Researcher: The target is a DUF302 domain-containing protein from Verrucomicrobiota, possibly just one domain of it: MNNQQTSPNPDSPVFSRTTSTPADATAARLMEVAKENGFGTLHSYDLKQILTSKGFPQTKACHVLEVCNPAQASKVLAADYGMNIMLPCRISVYEDDGKTVIAMARPASLIGLFAPKAELQAVAREVESTMVKIIEDTAGGS

The starting antibody Fv, with each chain numbered sequentially, is: VH: QVQLVQSGAEVKKPGASVKVSCKASGYTFSDSDMSWVRQAPGQGLEWMGVIFNIGITNYAQKLQGRVTMTTDTSTSTAYMELRSLRSDDTAVYYCARLHLTYFDVWGQGTTVTVSS VL: DIQMTQSPSSLSASVGDRVTITCRASEDIIHFLSWYQQKPGKAPKLLIYASDRLYTGVPSRFSGSGSGTDFTLTISSLQPEDFATYYCQQAFPPITFGQGTKLEIK

Predicted complex (target, then binder):
Amino acid sequence: MNNQQTSPNPDSPVFSRTTSTPADATAARLMEVAKENGFGTLHSYDLKQILTSKGFPQTKACHVLEVCNPAQASKVLAADYGMNIMLPCRISVYEDDGKTVIAMARPASLIGLFAPKAELQAVAREVESTMVKIIEDTAGGS
Amino acid sequence: QVQLVQSGAEVKKPGASVKVSCKASGYTFSDSDMSWVRQAPGQGLEWMGVIFNIGITNYAQKLQGRVTMTTDTSTSTAYMELRSLRSDDTAVYYCARLHLTYFDVWGQGTTVTVSS
Amino acid sequence: DIQMTQSPSSLSASVGDRVTITCRASEDIIHFLSWYQQKPGKAPKLLIYASDRLYTGVPSRFSGSGSGTDFTLTISSLQPEDFATYYCQQAFPPITFGQGTKLEIK
């Protein structure tokens, strides 16, 4: 049974690109491209390693990266402190059908679930624009 | 060709206010944030605050209540007003473009002298 | 507030010397660290961003390193125009600068 989220918006709430570079190397490259674009990786999860080490074998790589820009985070918290639940941003890098997928839930789509003030919507679009660039450069520079 | 050009030097008495302007050129003003940084004679750099491109501000705690930062996007100009001036507010005041995490473009500085 | 402590506060060196300046943050700032050069009567100029990235037009004798709390600016072969004051800056609001390192001719 497919659990696809259906949206009336013509854009998918998920933004993704693929690359032929293996997932481990792609995740490392993404952290460097993020750094170049003012985003720091606060935490990185190797889900294959984590789950396998706890007795749940995984065969496909899956990296979850939590990334943050200090000025963007400050804008969100200053506008509405309760929106901290949207921080930090997440990008996944995972193996699928012999390729690597780099994907995120679009910040502008996620923030829309909370009926935000106009300035929060603007920040989310700004963040999304930069994260799209990070994902595209990571995928295209392989 | 990105430039920040600030208004001229000011001499003020204690208790007065000063408003410094910073006119930007050579880039899309709405894509970047603007900080103000001051430097007292013989001292280091002191961050005063930022006005984000969405109009939200974040001020240094010691200046909270005395400083106001604004922008006029139609003229690509940022403003910093410091009220209730004291002699220890004597400094060179810089505007600086905050790009991502760093200040890549600085104004020439505006000297504000507060003396009785 | 994140405090930035530079060492040394001043130093004397000769043209051609290798110079190292350090900056320590009171908290983990990842790589959100920049270095600036300032000459008397002039605005600061950006040298290094993201701890180790050289800003456009900056000579390659400048380099940065470090992450977390400990950072270093290195000038590999000092030139006459490099005598100035150097500041580090962390990017988490409230943004803070180190107190400065004055580099003087010996």

Where do they meet?

Modeller: The heavy chain covers the target's helical A71 to A79 and E119 to E126, plus loop residues N37 and G38. The light chain meets its charged helical patch of E32, K35 and E36, the strand around L42, and P70. All structures and outcomes here are computed, with effects judged by comparing predicted interfaces, not by measurement.

Researcher: The first step edits heavy I to L at position 54, in CDR-H2, and heavy L to G at 100, in CDR-H3.

Modeller: Predicted affinity falls. Heavy I54 rests against the target's K75, E119 and V123, whereas leucine only grazes that area. Glycine gives up heavy L100's packing on target N37 and G38. Either loss could be responsible.

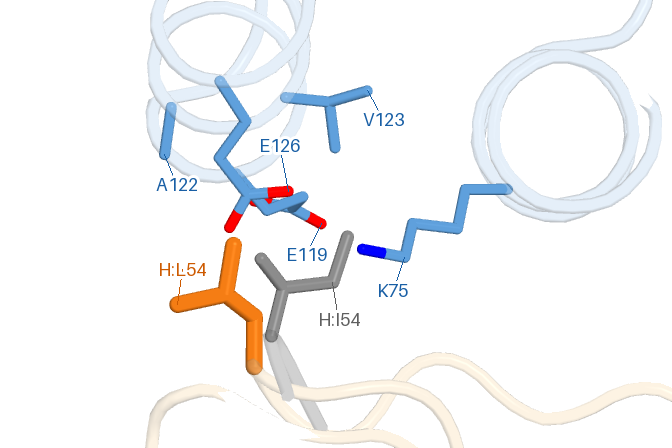
Heavy I to L at 54 near target K75, E119 and V123, with the old side chain gray, the new one orange and target residues blue. These views use one predicted model apiece and draw its polar contacts as dashes; some don't hold up in repeat predictions, and the text doesn't count them.

Researcher: What about heavy I to Y at 56, light I to F at 30 in CDR-L1, and light R to Y at 53 in CDR-L2?

Modeller: The modelled interaction gets stronger, and this becomes the working design. Heavy Y56 keeps the packing on target A78 and A79 and adds a hydrogen bond to E119. Light F30, like isoleucine, lies against target L42. Light Y53 trades salt bridges with target E32 and E36 for packing and hydrogen bonds to E32, removing a positive charge beside K35. The edits share the credit.

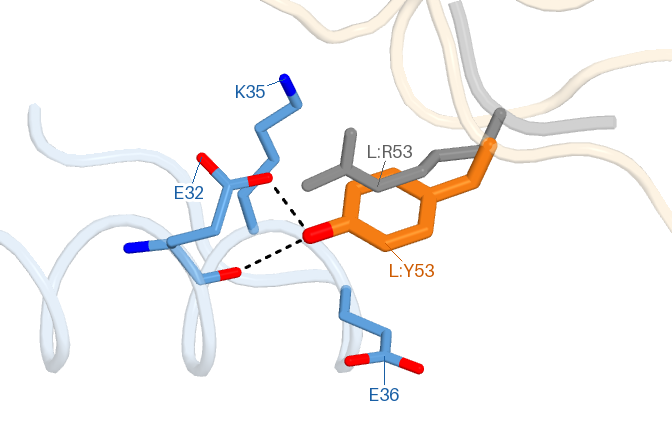
Light R to Y at 53, with target E32, K35 and E36.

Researcher: And heavy Y to M at 56 alone?

Modeller: That is expected to hurt. Methionine still covers the target's A78 and A79 but loses E119, suggesting that tyrosine's reach and hydroxyl both matter.

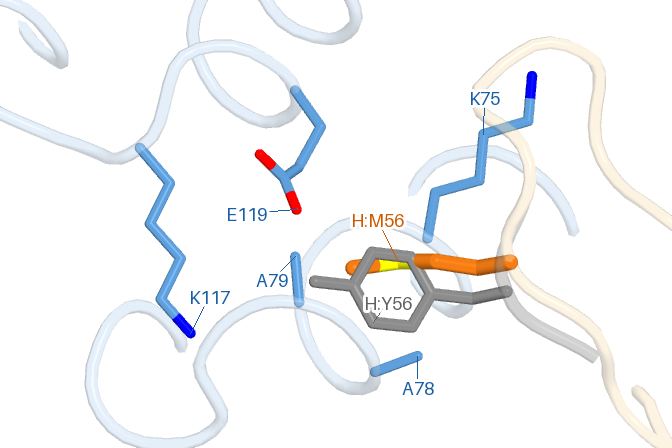
Heavy Y to M at 56, with target A78, A79 and E119.

Researcher: Take heavy L to N at 100, light H to F at 31, and light P to M at 93 in CDR-L3.

Modeller: The combination is predicted to be neutral, so the working design stands. Heavy N100 only brushes the target loop, light F31 adds target G40 to its K35 contact, and light M93 shifts from target P70 to S74. Gains and losses may cancel.

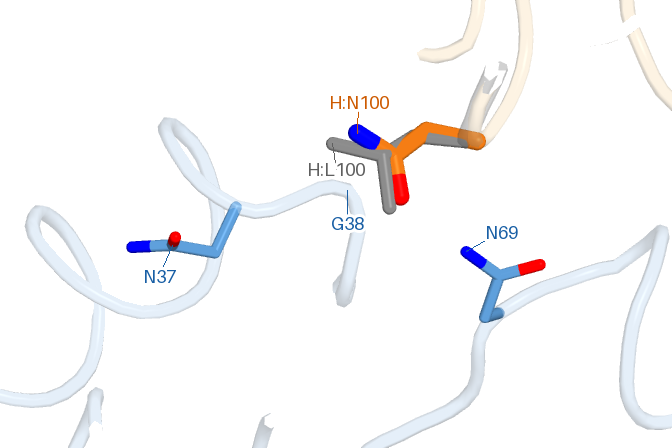
Heavy L to N at 100, with target N37, G38 and N69.

Researcher: Suppose heavy F goes to I at 52, heavy L to M at 100, and light F to I at 32.

Modeller: Predicted affinity falls sharply, and no reliable pose emerges. In the working design, heavy F52 lies on target A71, S74 and K75, and light F32 on G40 and P70. Losing two broad aromatic faces is a plausible cause, though unproven.

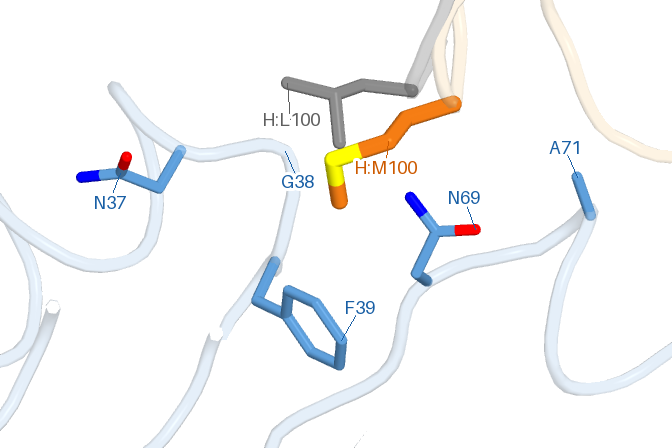
Heavy L to M at 100, laid onto the earlier design's pose, with target N37, G38 and N69.

Researcher: How does heavy L to R at 100 fare?

Modeller: It is predicted to boost binding and joins the working design. Arginine keeps leucine's packing on target N37 and G38, and adds hydrogen bonds to N37 and the E36 backbone, plus one from its own backbone to N69. A long hydrogen-bond donor seems to suit this polar loop.

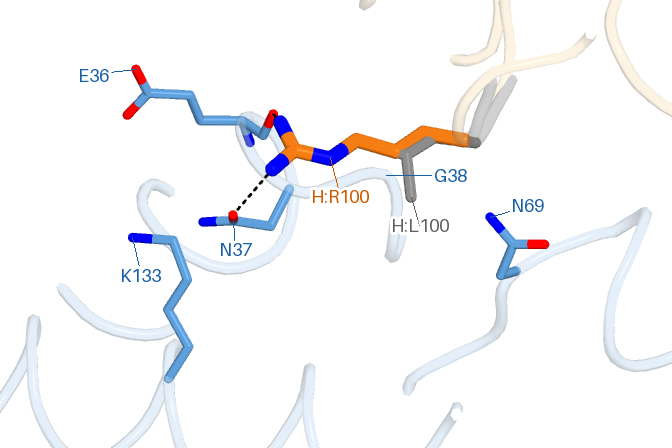
Heavy L to R at 100, with target E36, N37, G38 and N69.

Researcher: What does light F to V at 30 do?

Modeller: The modelled interaction gets weaker. Phenylalanine leans on target L42, which the shorter valine scarcely reaches. Heavy F52 also loses target A71, and heavy R100 its bond to N69, so the fit may shift more widely.

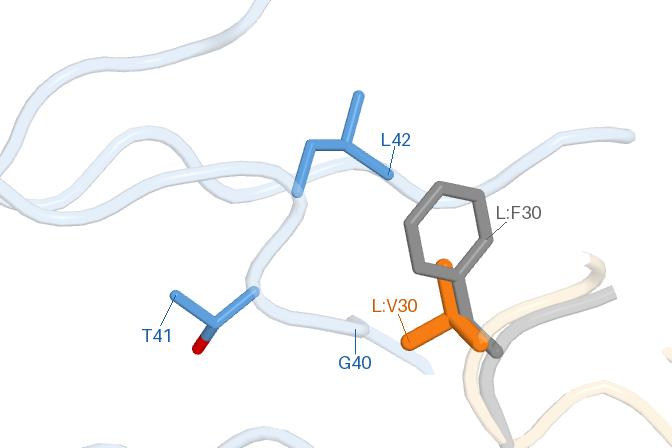
Light F to V at 30, with target G40, T41 and L42.

Researcher: Consider two CDR-L3 edits, light F to W at 92 and light P to I at 93.

Modeller: Predicted affinity rises, and both are carried forward. The old residues each sit on target P70. Light W92 spreads across L42, C68 and P70, a largely hydrophobic surface that probably suits a bigger ring, while light I93 meets target S74. Heavy R100 loses its bond to the target's E36 backbone. Neither edit is isolated.

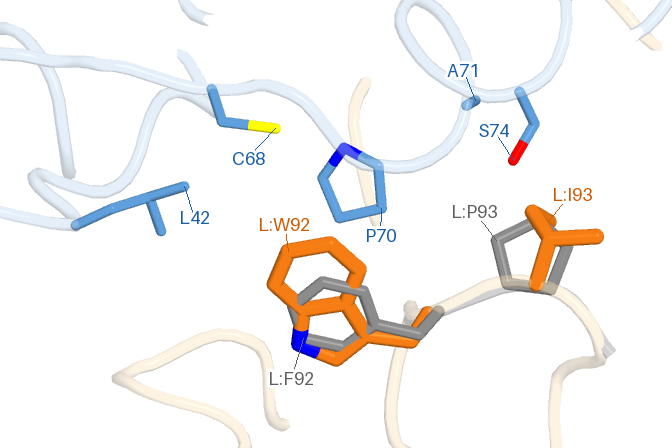
Light F to W at 92 and P to I at 93, with target L42, C68, P70 and S74.

Researcher: What if heavy F becomes I at 52, and heavy R becomes K at 100?

Modeller: This is predicted to be strongly deleterious, leaving the placement uncertain. Lysine keeps the charge but may not reproduce arginine's bond to target N37. Heavy I52 appears in both this collapse and the earlier one, which casts suspicion on losing the ring without settling it.

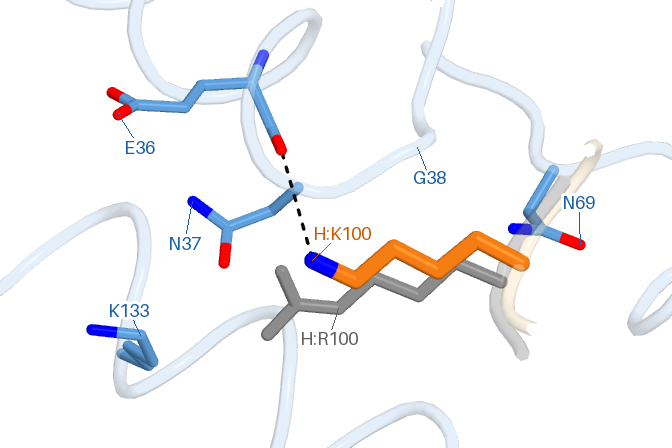
Heavy R to K at 100, with target E36, N37 and N69.

Researcher: How about heavy N to G at 53, light Y to F at 53, and light I to V at 93?

Modeller: These are expected to hurt badly, and there is no dependable pose to inspect. The edits remove the heavy N53 amide that bonds to target K75 and E126, remove the light Y53 hydroxyl near E32, and shorten the side chain on S74. Lost hydrogen bonds may be the cost.

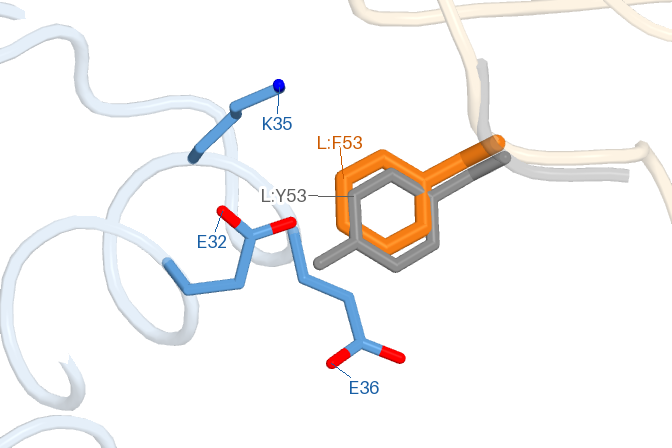
Light Y to F at 53, with target E32, K35 and E36.

Researcher: Now the light chain takes H to A at 31, D to W at 52, and I to H at 93.

Modeller: The modelled interaction gets far weaker, with no trustworthy arrangement. Light H31 packs against target K35 and light D52 forms a salt bridge with it. Stripping both partners from that lysine could explain the result, though changing light 93 beside target S74 may contribute.

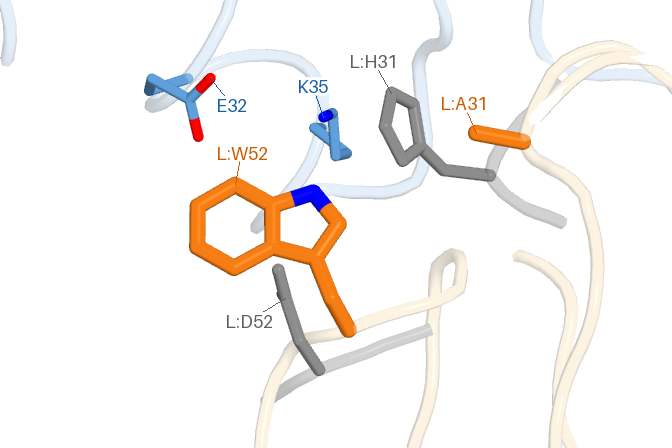
Light D to W at 52 and H to A at 31, with target E32 and K35.

Researcher: And heavy N to D at 53, I to E at 54, and R to Y at 100?

Modeller: Predicted affinity drops steeply, and the pose is unresolved. Two acids would land near the target's E119 and E126, where repulsion might outweigh attraction to K75. Tyrosine also replaces the arginine that bonds to target N37.

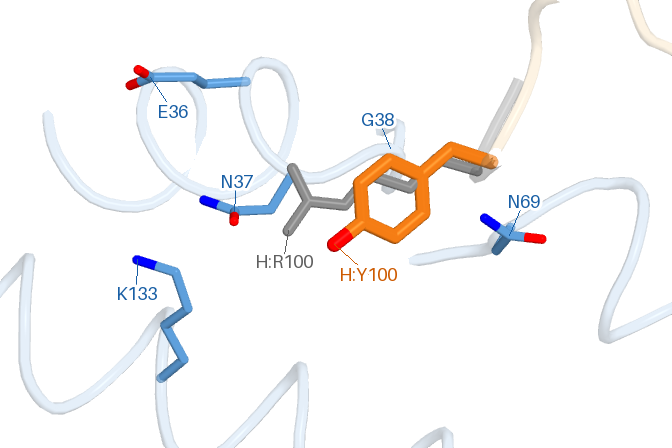
Heavy R to Y at 100, with target E36, N37 and N69.

Researcher: What follows from heavy R to N at 100 with light I to F at 93?

Modeller: The pair is predicted to diminish binding. Heavy N100 touches target G38 and bonds to N69 but loses N37, perhaps for lack of reach. Light F93 leaves target S74 for P70 and A71, so either edit may be at fault.

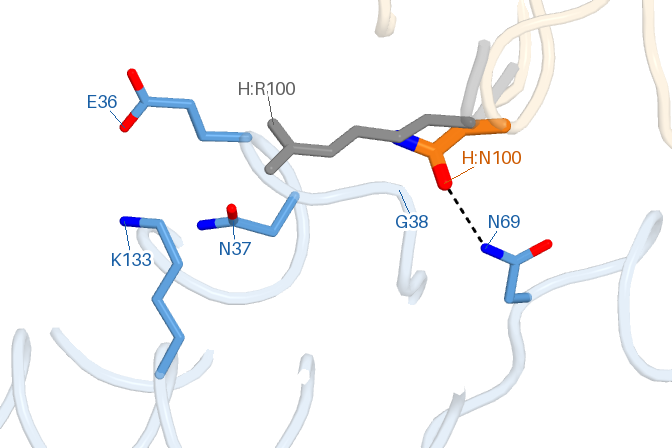
Heavy R to N at 100, with target N37, G38 and N69.

Researcher: Take heavy T to N at 101, light Y to K at 53, and light A to V at 91.

Modeller: Predicted affinity falls. Heavy N101 swaps packing on target G38 for hydrogen bonds to G38, N69 and A71, and light V91 closes on P70. Light K53 replaces tyrosine's hydrogen bonds with salt bridges to target E32 and E36, but puts positive charge beside K35. That repulsion may matter, as may contacts lost at heavy F52, heavy R100 and light I93. The gains evidently do not compensate.

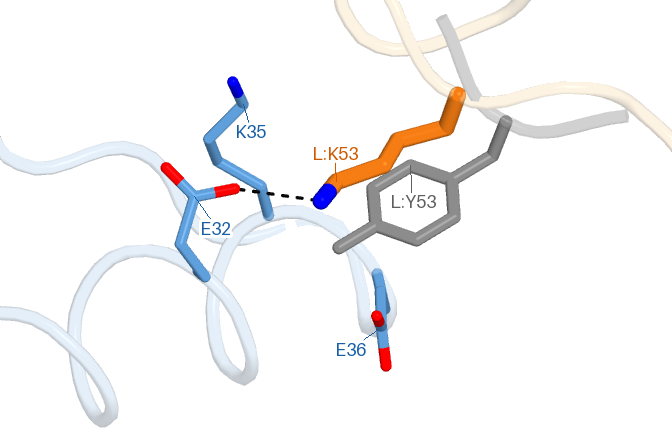
Light Y to K at 53, with target E32, K35 and E36.

Researcher: Which design comes out best?

Modeller: The one carrying heavy Y56 and R100 with light F30, Y53, W92 and I93. Its predicted binding is far stronger than the start's, and its interface is modelled with confidence: VH: QVQLVQSGAEVKKPGASVKVSCKASGYTFSDSDMSWVRQAPGQGLEWMGVIFNIGYTNYAQKLQGRVTMTTDTSTSTAYMELRSLRSDDTAVYYCARLHRTYFDVWGQGTTVTVSS VL: DIQMTQSPSSLSASVGDRVTITCRASEDIFHFLSWYQQKPGKAPKLLIYASDYLYTGVPSRFSGSGSGTDFTLTISSLQPEDFATYYCQQAWIPITFGQGTKLEIK

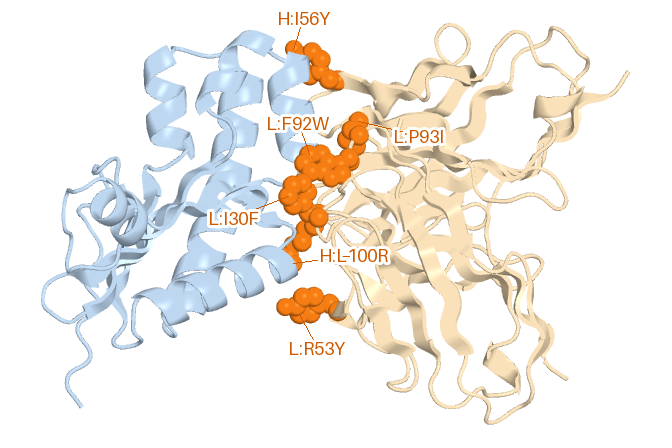
The whole final complex, target pale blue and binder pale orange, with side chains that differ from the start as orange spheres.

Researcher: So what does this target want?

Modeller: Single edits give the clearest evidence: the predictions favor tyrosine at heavy 56 to reach target E119, arginine at heavy 100 for the N37 loop, and a large hydrophobe at light 30 against L42.

Less directly, they favor light W92 over the target's L42, C68 and P70, light I93 on S74, and neutral, hydrogen-bonding light Y53 at the mixed-charge helix. They also support keeping the heavy F52 and light F32 rings, polar heavy N53, hydrophobic heavy I54, and light H31 and D52 around target K35. Heavy D33's salt bridge to target K75 persists but is untested.

They lean against shrinking these side chains, placing acids near target E119 and E126, or putting positive charge beside its K35.